# Mutating a minibinder against a hemerythrin family protein

The target is a hemerythrin family protein from a Bacteroidales bacterium.

Target sequence: MSNCKTIVWSEELTVNEGRIDNQHKEIFEIINSFVFENEINSGAAKLAELLSKLTDYSLVHFKEEEHYMKVNKFPHIAEHRALHKYYIKRVALFNLNYSNIIPTNSDEVCEFLIKWWIKHILEQDFKYKLHIDQIR

Starting binder sequence: SDEDEEEEFKKMIEELREMLEEMIENDDSSDDEFIKLIFFIRKIIKKMSGNENAVKILRRLLKRFVEAFLN

This is the structural model for those sequences.
């Protein structure tokens, strides 16, 4: 049974910053498009397009999120940036594979995206949420 | 020839892939390793400048790594 299934943003995922929450919602929408297209076997080109869109949006999001951490003086920004860099390396490899150079396991890509984003928000983004909530 | 260019491109892309896999396996997010990736991608782009589709893909990848490194 595949773990490539639709994900839903809920208020339990809030980081108490509306702009960042909206970016997380947009990320979930792109991932859900990937989930749908993978389920209907749309093919490597369509999945690569969605992964590329997600990668580009993630970079914009990471830049704004890291700025938010910086202006709020979150003490562990360097550690958080390292996790963002890991994500970019992983998705860059998937993007490169999809360019019809190397066969790609789309279920593996899908499961990585879902697991990484949910885990990252709940385990890592919540660290800056809790820090910022305490100084308000 | 077109066949020779395609084979050379495939080899350089495979080398880039192996480089990425090694960095992921070692959990290496150091500035030095990102600099290596950036220089290698630039090297491929210069060598393959006559292949517009390959250059477009690689420039997009380069932009992503530069943004990750500088942010």

All structures and binding effects described here are computed predictions, and none has been measured.

## Mutant 1: E21D

Relative to the parent sequence, E21D makes the design a poorer predicted binder. In the parent, E21 on the binder's first helix rests against target L93, whereas the mutant cannot be placed on the target with confidence. Aspartate keeps the charge but is one methylene shorter and less suited to a helix, so reach or helix stability may matter here.

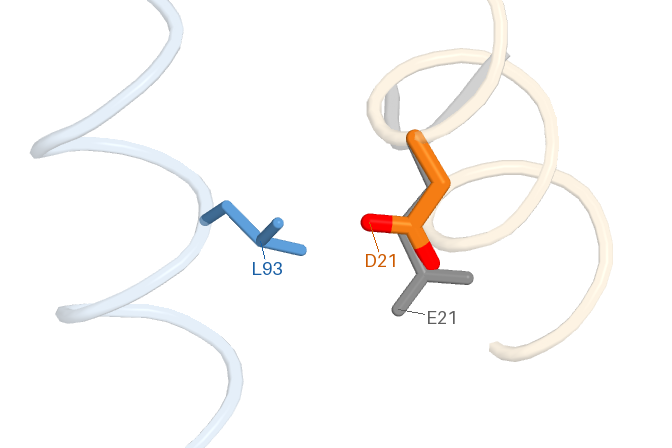
E21D beside target L93, with the old side chain in gray, the new one in orange and target residues in blue. Here and below, any dashes link polar atoms that lie close in one sampled model; the text counts only contacts that most of the models share.

## Mutant 2: E14K/D28E

The E14K/D28E mutant's predicted engagement with the target likely remains steady. Binder E14, on helix 1, only grazes target I102, and K14 finds no lasting partner. In the binder's loop, residue 28 hydrogen bonds to target K89 through its backbone, which either acid can do. Neither mutation is kept.

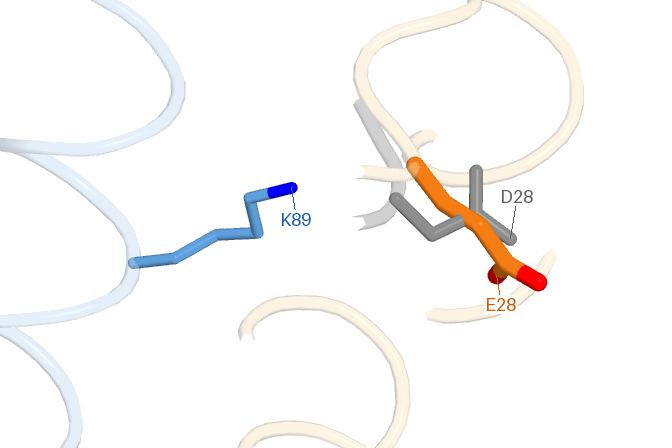
D28E shown with target K89.

## Mutant 3: I13L

I13L is predicted to bind about as well as the parent sequence. Binder I13, on helix 1, lies against target L96 and I101, while leucine merely brushes L96 and N100. The looser fit has little apparent cost, suggesting some tolerance at this edge of the interface. The parent retains I13.

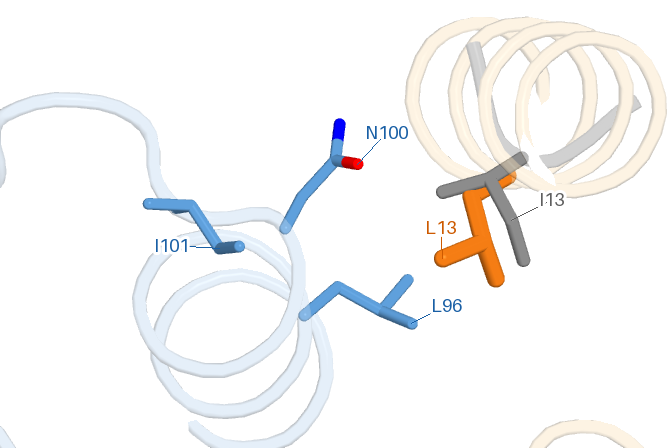
I13L near target L96, N100 and I101.

## Mutant 4: I24M/N71Q

Swapped into the parent sequence, I24M/N71Q severely impairs predicted binding. Binder I24, on helix 1, nestles among target Y86, K89, R90 and L93. The binder's terminal N71 touches target K63 and makes a backbone hydrogen bond to target R81. The mutant has no reliable bound arrangement. Flexible methionine may fill the site less well than branched isoleucine, but the two mutations cannot be judged separately.

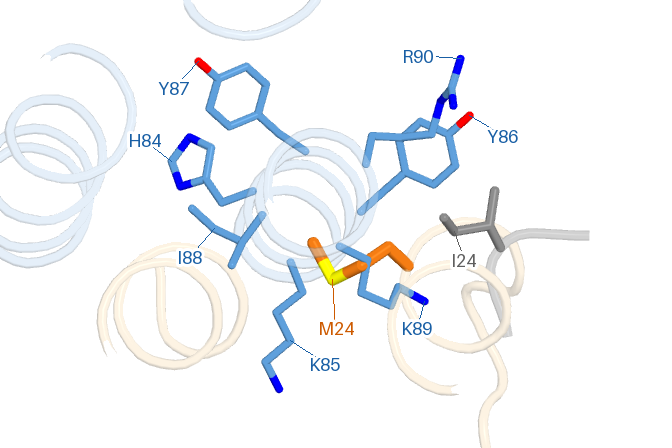
I24M laid onto the parent's pose, beside target residues H84 through R90.

## Mutant 5: S29N/R60T

S29N/R60T makes the design a better predicted binder than the parent sequence. In the binder's loop, S29 touches target A82 and K85. The larger N29 keeps these contacts, reaches target Y86 and hydrogen bonds to target K89. On binder helix 3, T60 gives up arginine's hydrogen bond to target S52 and salt bridge to target D56.

The new loop contacts may outweigh those losses, although neither mutation is tested alone. Both enter the parent sequence.

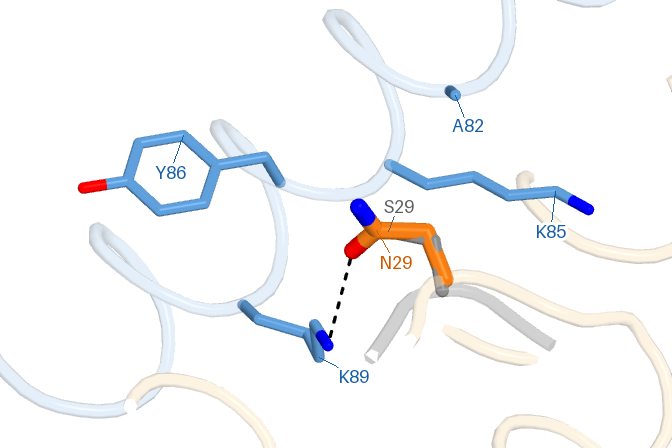
S29N with target A82, K85, Y86 and K89.

## Mutant 6: I24V/F65Y

The I24V/F65Y mutant's predicted engagement with the target fades sharply, and its position becomes uncertain. In the parent, binder I24 leans on target K89 and R90, and F65 on helix 3 covers target I88, K89 and A92. Valine shortens one hydrophobic side chain, while tyrosine brings a hydroxyl to a largely nonpolar contact. Either could be responsible.

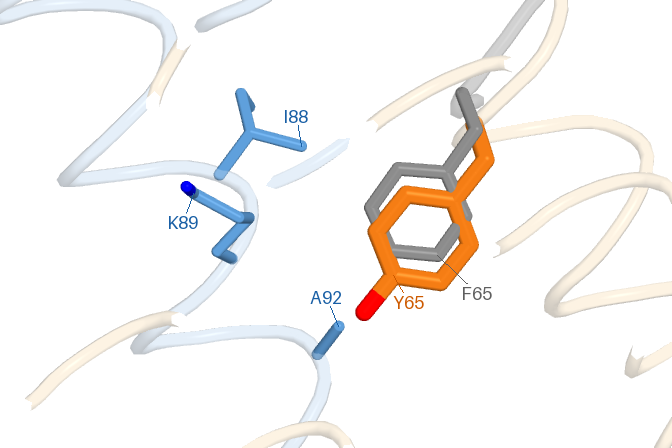
F65Y against target I88, K89 and A92.

## Mutant 7: L16K

L16K is predicted to bind far worse than the parent sequence. Binder L16, on helix 1, makes a leucine-to-leucine contact with target L96, and with lysine there no dependable complex emerges. Burying a charge against a hydrophobic surface is costly, which probably explains the drop.

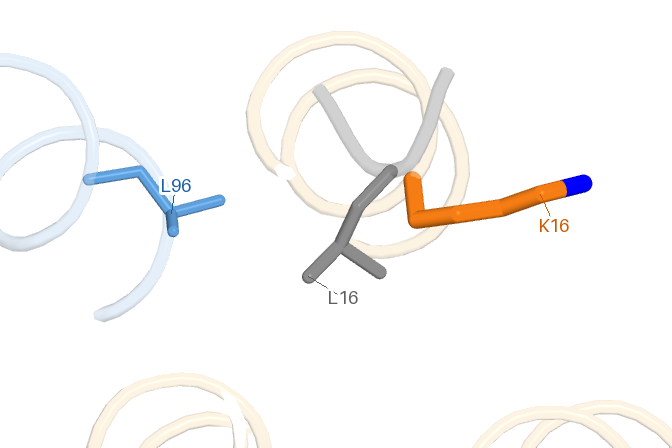
L16K laid onto the parent's pose, next to target L96.

## Mutant 8: M23Q/E67I

Introducing M23Q/E67I into the parent sequence greatly weakens predicted binding and leaves the bound orientation unresolved. Binder M23, on helix 1, lies along target K89, and E67, on helix 3, only skims target L59. Glutamine makes a hydrophobic position polar, and isoleucine removes a charge at the rim. These modest contacts do not reveal which mutation does the damage.

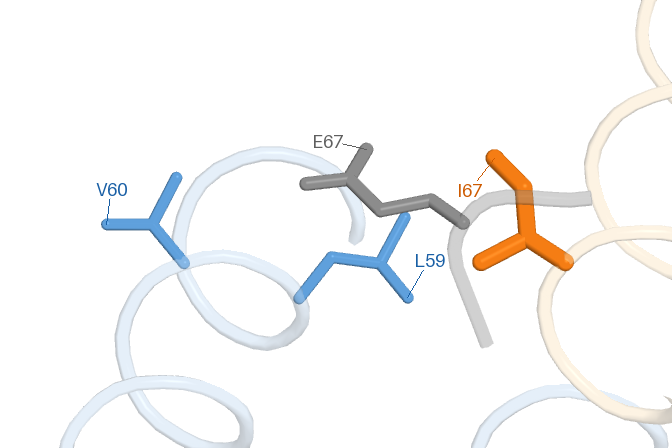
E67I near target L59 and V60.

## Mutant 9: R17Q

Relative to the parent sequence, R17Q makes the design a much poorer predicted binder, with no trustworthy placement on the target. Binder R17, on helix 1, stretches across target L93, L96 and I102 and hydrogen bonds to target N97. Arginine offers both a long aliphatic stem and a polar tip, and glutamine is probably too short to serve both purposes.

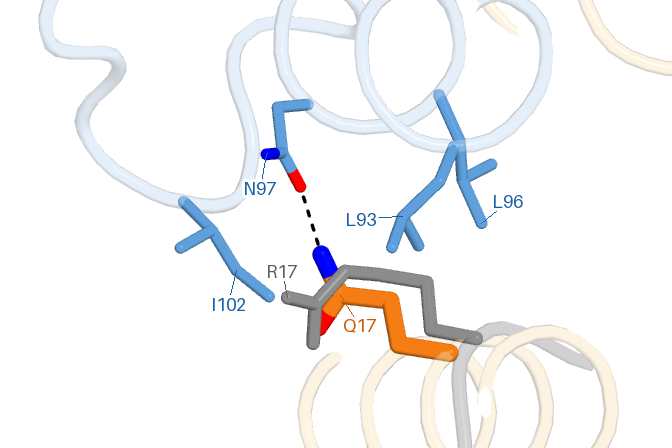
R17Q with target L93, L96, N97 and I102.

## Mutant 10: D31T

The D31T mutant's predicted engagement with the target stays about level. Binder D31, on helix 2, forms a salt bridge with target K85, whereas threonine makes no consistent contact. Elsewhere, binder E67 gains a salt bridge with target K63 as binder N71 leaves that residue. The D31 bridge appears dispensable, or its loss is offset. The mutation is not kept.

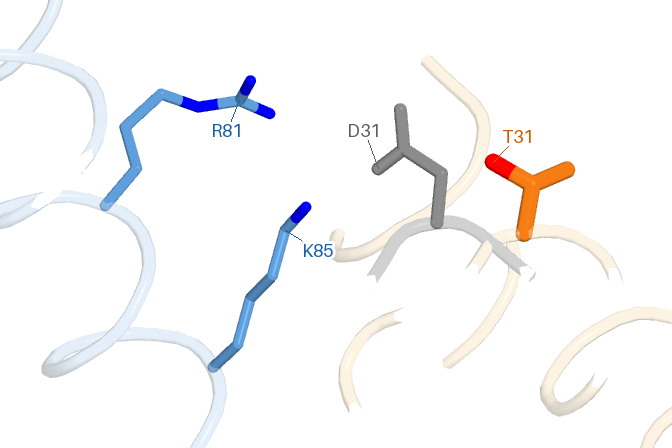
D31T near target R81 and K85.

## Mutant 11: R64W

R64W is predicted to bind better than the parent sequence. On binder helix 3, R64 hydrogen bonds to target S52, rests on T55 and L59, and forms a salt bridge with D56. Tryptophan spreads over target S52, T55, L59, A92 and N95 and hydrogen bonds to D56, while the binder's own K63 takes over the salt bridge.

The broad indole ring seems to cover more surface while still satisfying the target's acid. R64W joins the parent sequence.

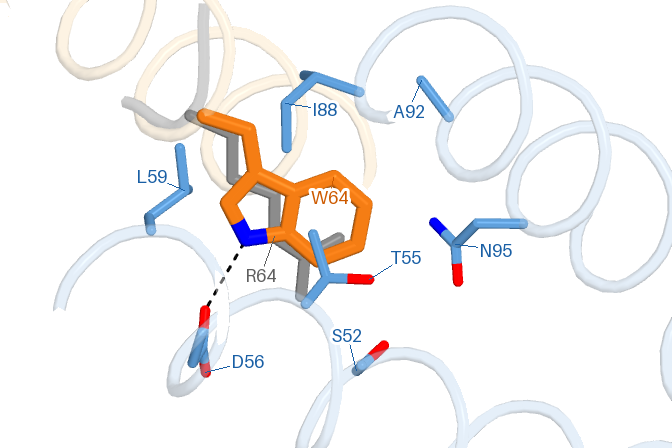
R64W among target S52, T55, D56, L59, I88, A92 and N95.

## Mutant 12: D31F

Swapped into the parent sequence, D31F does not appreciably alter predicted binding. The binder again loses its salt bridge to target K85, and the phenyl ring finds no stable contact in return. Hydrophobic bulk seems to offer nothing at this position, and D31 stays.

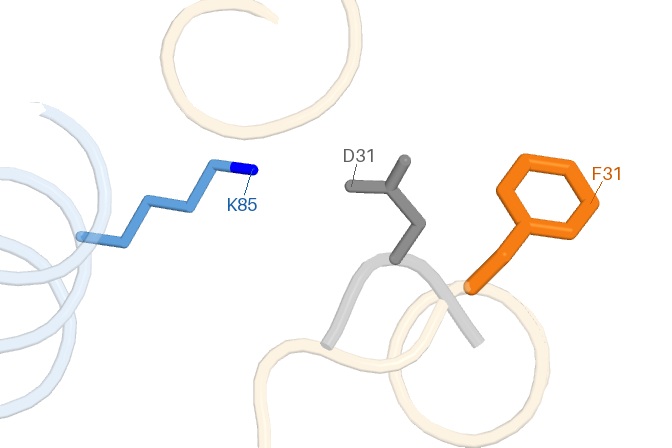
D31F beside target K85.

## Mutant 13: L20W

L20W makes the design a far poorer predicted binder than the parent sequence. Binder L20, on helix 1, sits against target K89 and L93. Tryptophan also reaches target A92 and L96 and hydrogen bonds to the K89 backbone. However, binder E21 loses its contact with L93, and binder M23 and I24 lose theirs with K89. The large ring probably props its neighbours away from the target.

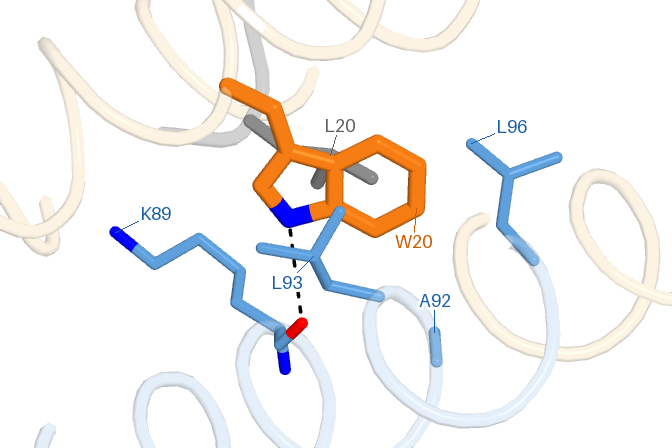
L20W with target K89, A92, L93 and L96.

## Mutant 14: D31K

The D31K mutant's predicted engagement with the target intensifies greatly. Lysine gives up the salt bridge to target K85 and has no persistent target contact of its own. Elsewhere, binder D27 gains a salt bridge to target K89, and binder M23 trades packing against K89 for a backbone hydrogen bond to it. Binder F69 settles onto target I88, while F65 withdraws from I88 and K89.

Threonine and phenylalanine also break the original bridge, without benefit, so its removal is not a sufficient explanation. The positive charge may reposition the binder's nearby acidic loop, though the contacts do not establish this. D31K is carried into the parent sequence.

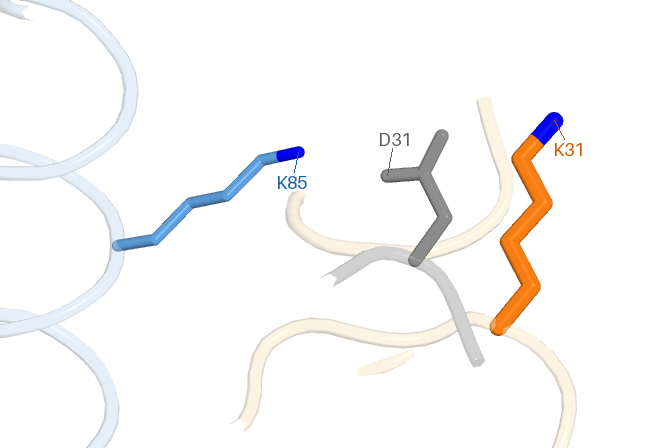
D31K beside target K85.

## Mutant 15: L20W with K31 present

Relative to the updated parent sequence, L20W is predicted to bind far worse. Binder L20 now contacts target K89, A92 and L93. Tryptophan touches A92, L93 and L96 and again hydrogen bonds to the K89 backbone. Binder L61 gains target A92, but E21 loses target L93 and E67 loses its salt bridge to target K63. The same result in both backgrounds suggests that the ring is too bulky here.

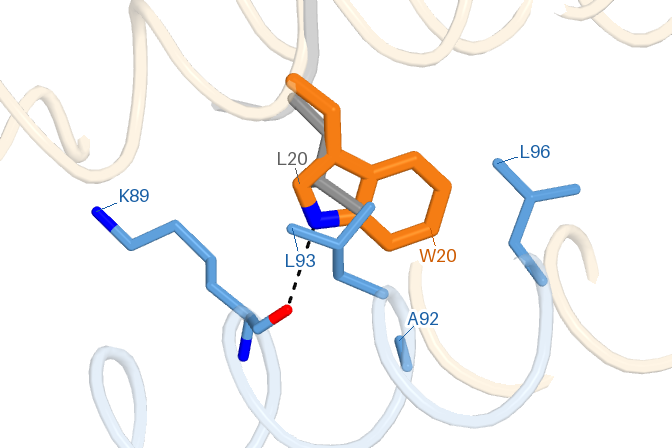
L20W in the K31 background, with target K89, A92, L93 and L96.

## Mutant 16: R17F/F69T

Added to the parent sequence, R17F/F69T strongly impairs predicted binding. Binder F17 lies over target L93, L96, N97 and I102 but cannot reproduce arginine's hydrogen bond to N97. On binder helix 3, F69 covers target K85, I88 and K89, and the small threonine loses that hold.

Binder M23 reverts from hydrogen bonding to packing against target K89 and L61 gains target A92, while the salt bridges from binder D27 and E67 disappear. Either mutation could drive the decline, and neither is kept.

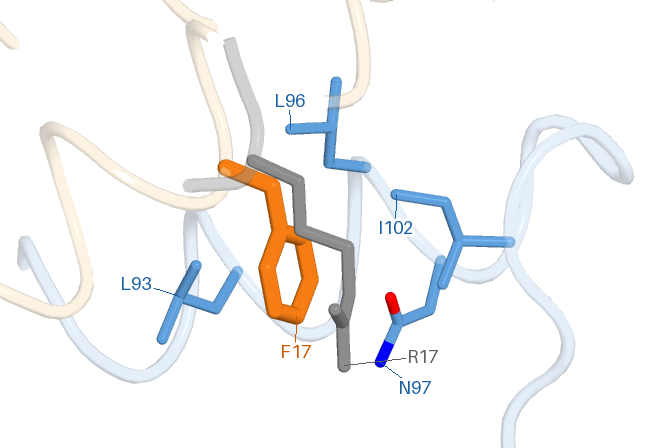
R17F against target L93, L96, N97 and I102.

## What the predictions favor for this target

The best design is S29N/D31K/R60T/R64W, which has a confidently modelled interface and is predicted to bind far better than the starting binder.

Final binder sequence: SDEDEEEEFKKMIEELREMLEEMIENDDNSKDEFIKLIFFIRKIIKKMSGNENAVKILRTLLKWFVEAFLN

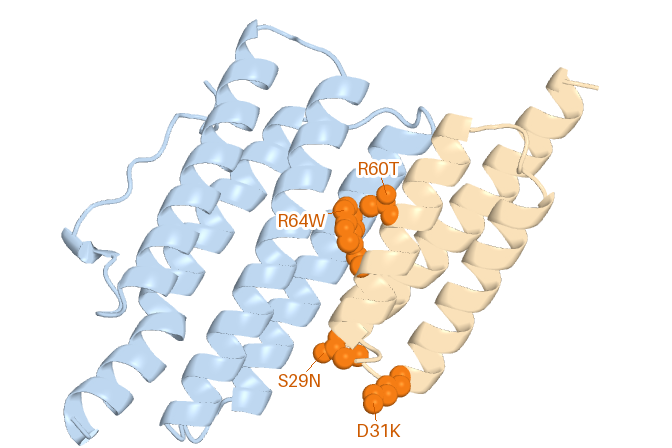
The final complex, with the target in pale blue, the binder in pale orange and side chains that differ from the start as orange spheres.

The predictions favor hydrophobic side chains of moderate size along binder helix 1. L16, L20 and I24 cover the target surface formed by L96, L93, A92 and the stems of K89 and R90, while position 13 accepts isoleucine or leucine. Long, charged R17 and E21 lie across target L93, with R17 also hydrogen bonding to target N97.

On binder helix 3, the favored side chains are aromatic. W64 combines broad packing around target T55, L59 and A92 with a hydrogen bond to D56. F65 and F69 cover target A92 and I88, although both are only mutated in pairs with other positions. Target K89 draws polar partners: the backbones of binder M23 and D28, acidic D27, and N29, which arrives together with T60. Lysine is preferred at binder position 31, apparently for an indirect effect.

The changes to avoid are lysine at binder position 16, tryptophan at 20, and the shorter Q17 and D21. The pairs I24M/N71Q, I24V/F65Y, M23Q/E67I and R17F/F69T are also disfavored. A side chain that gains contacts of its own can still lower predicted binding when its neighbours lose theirs.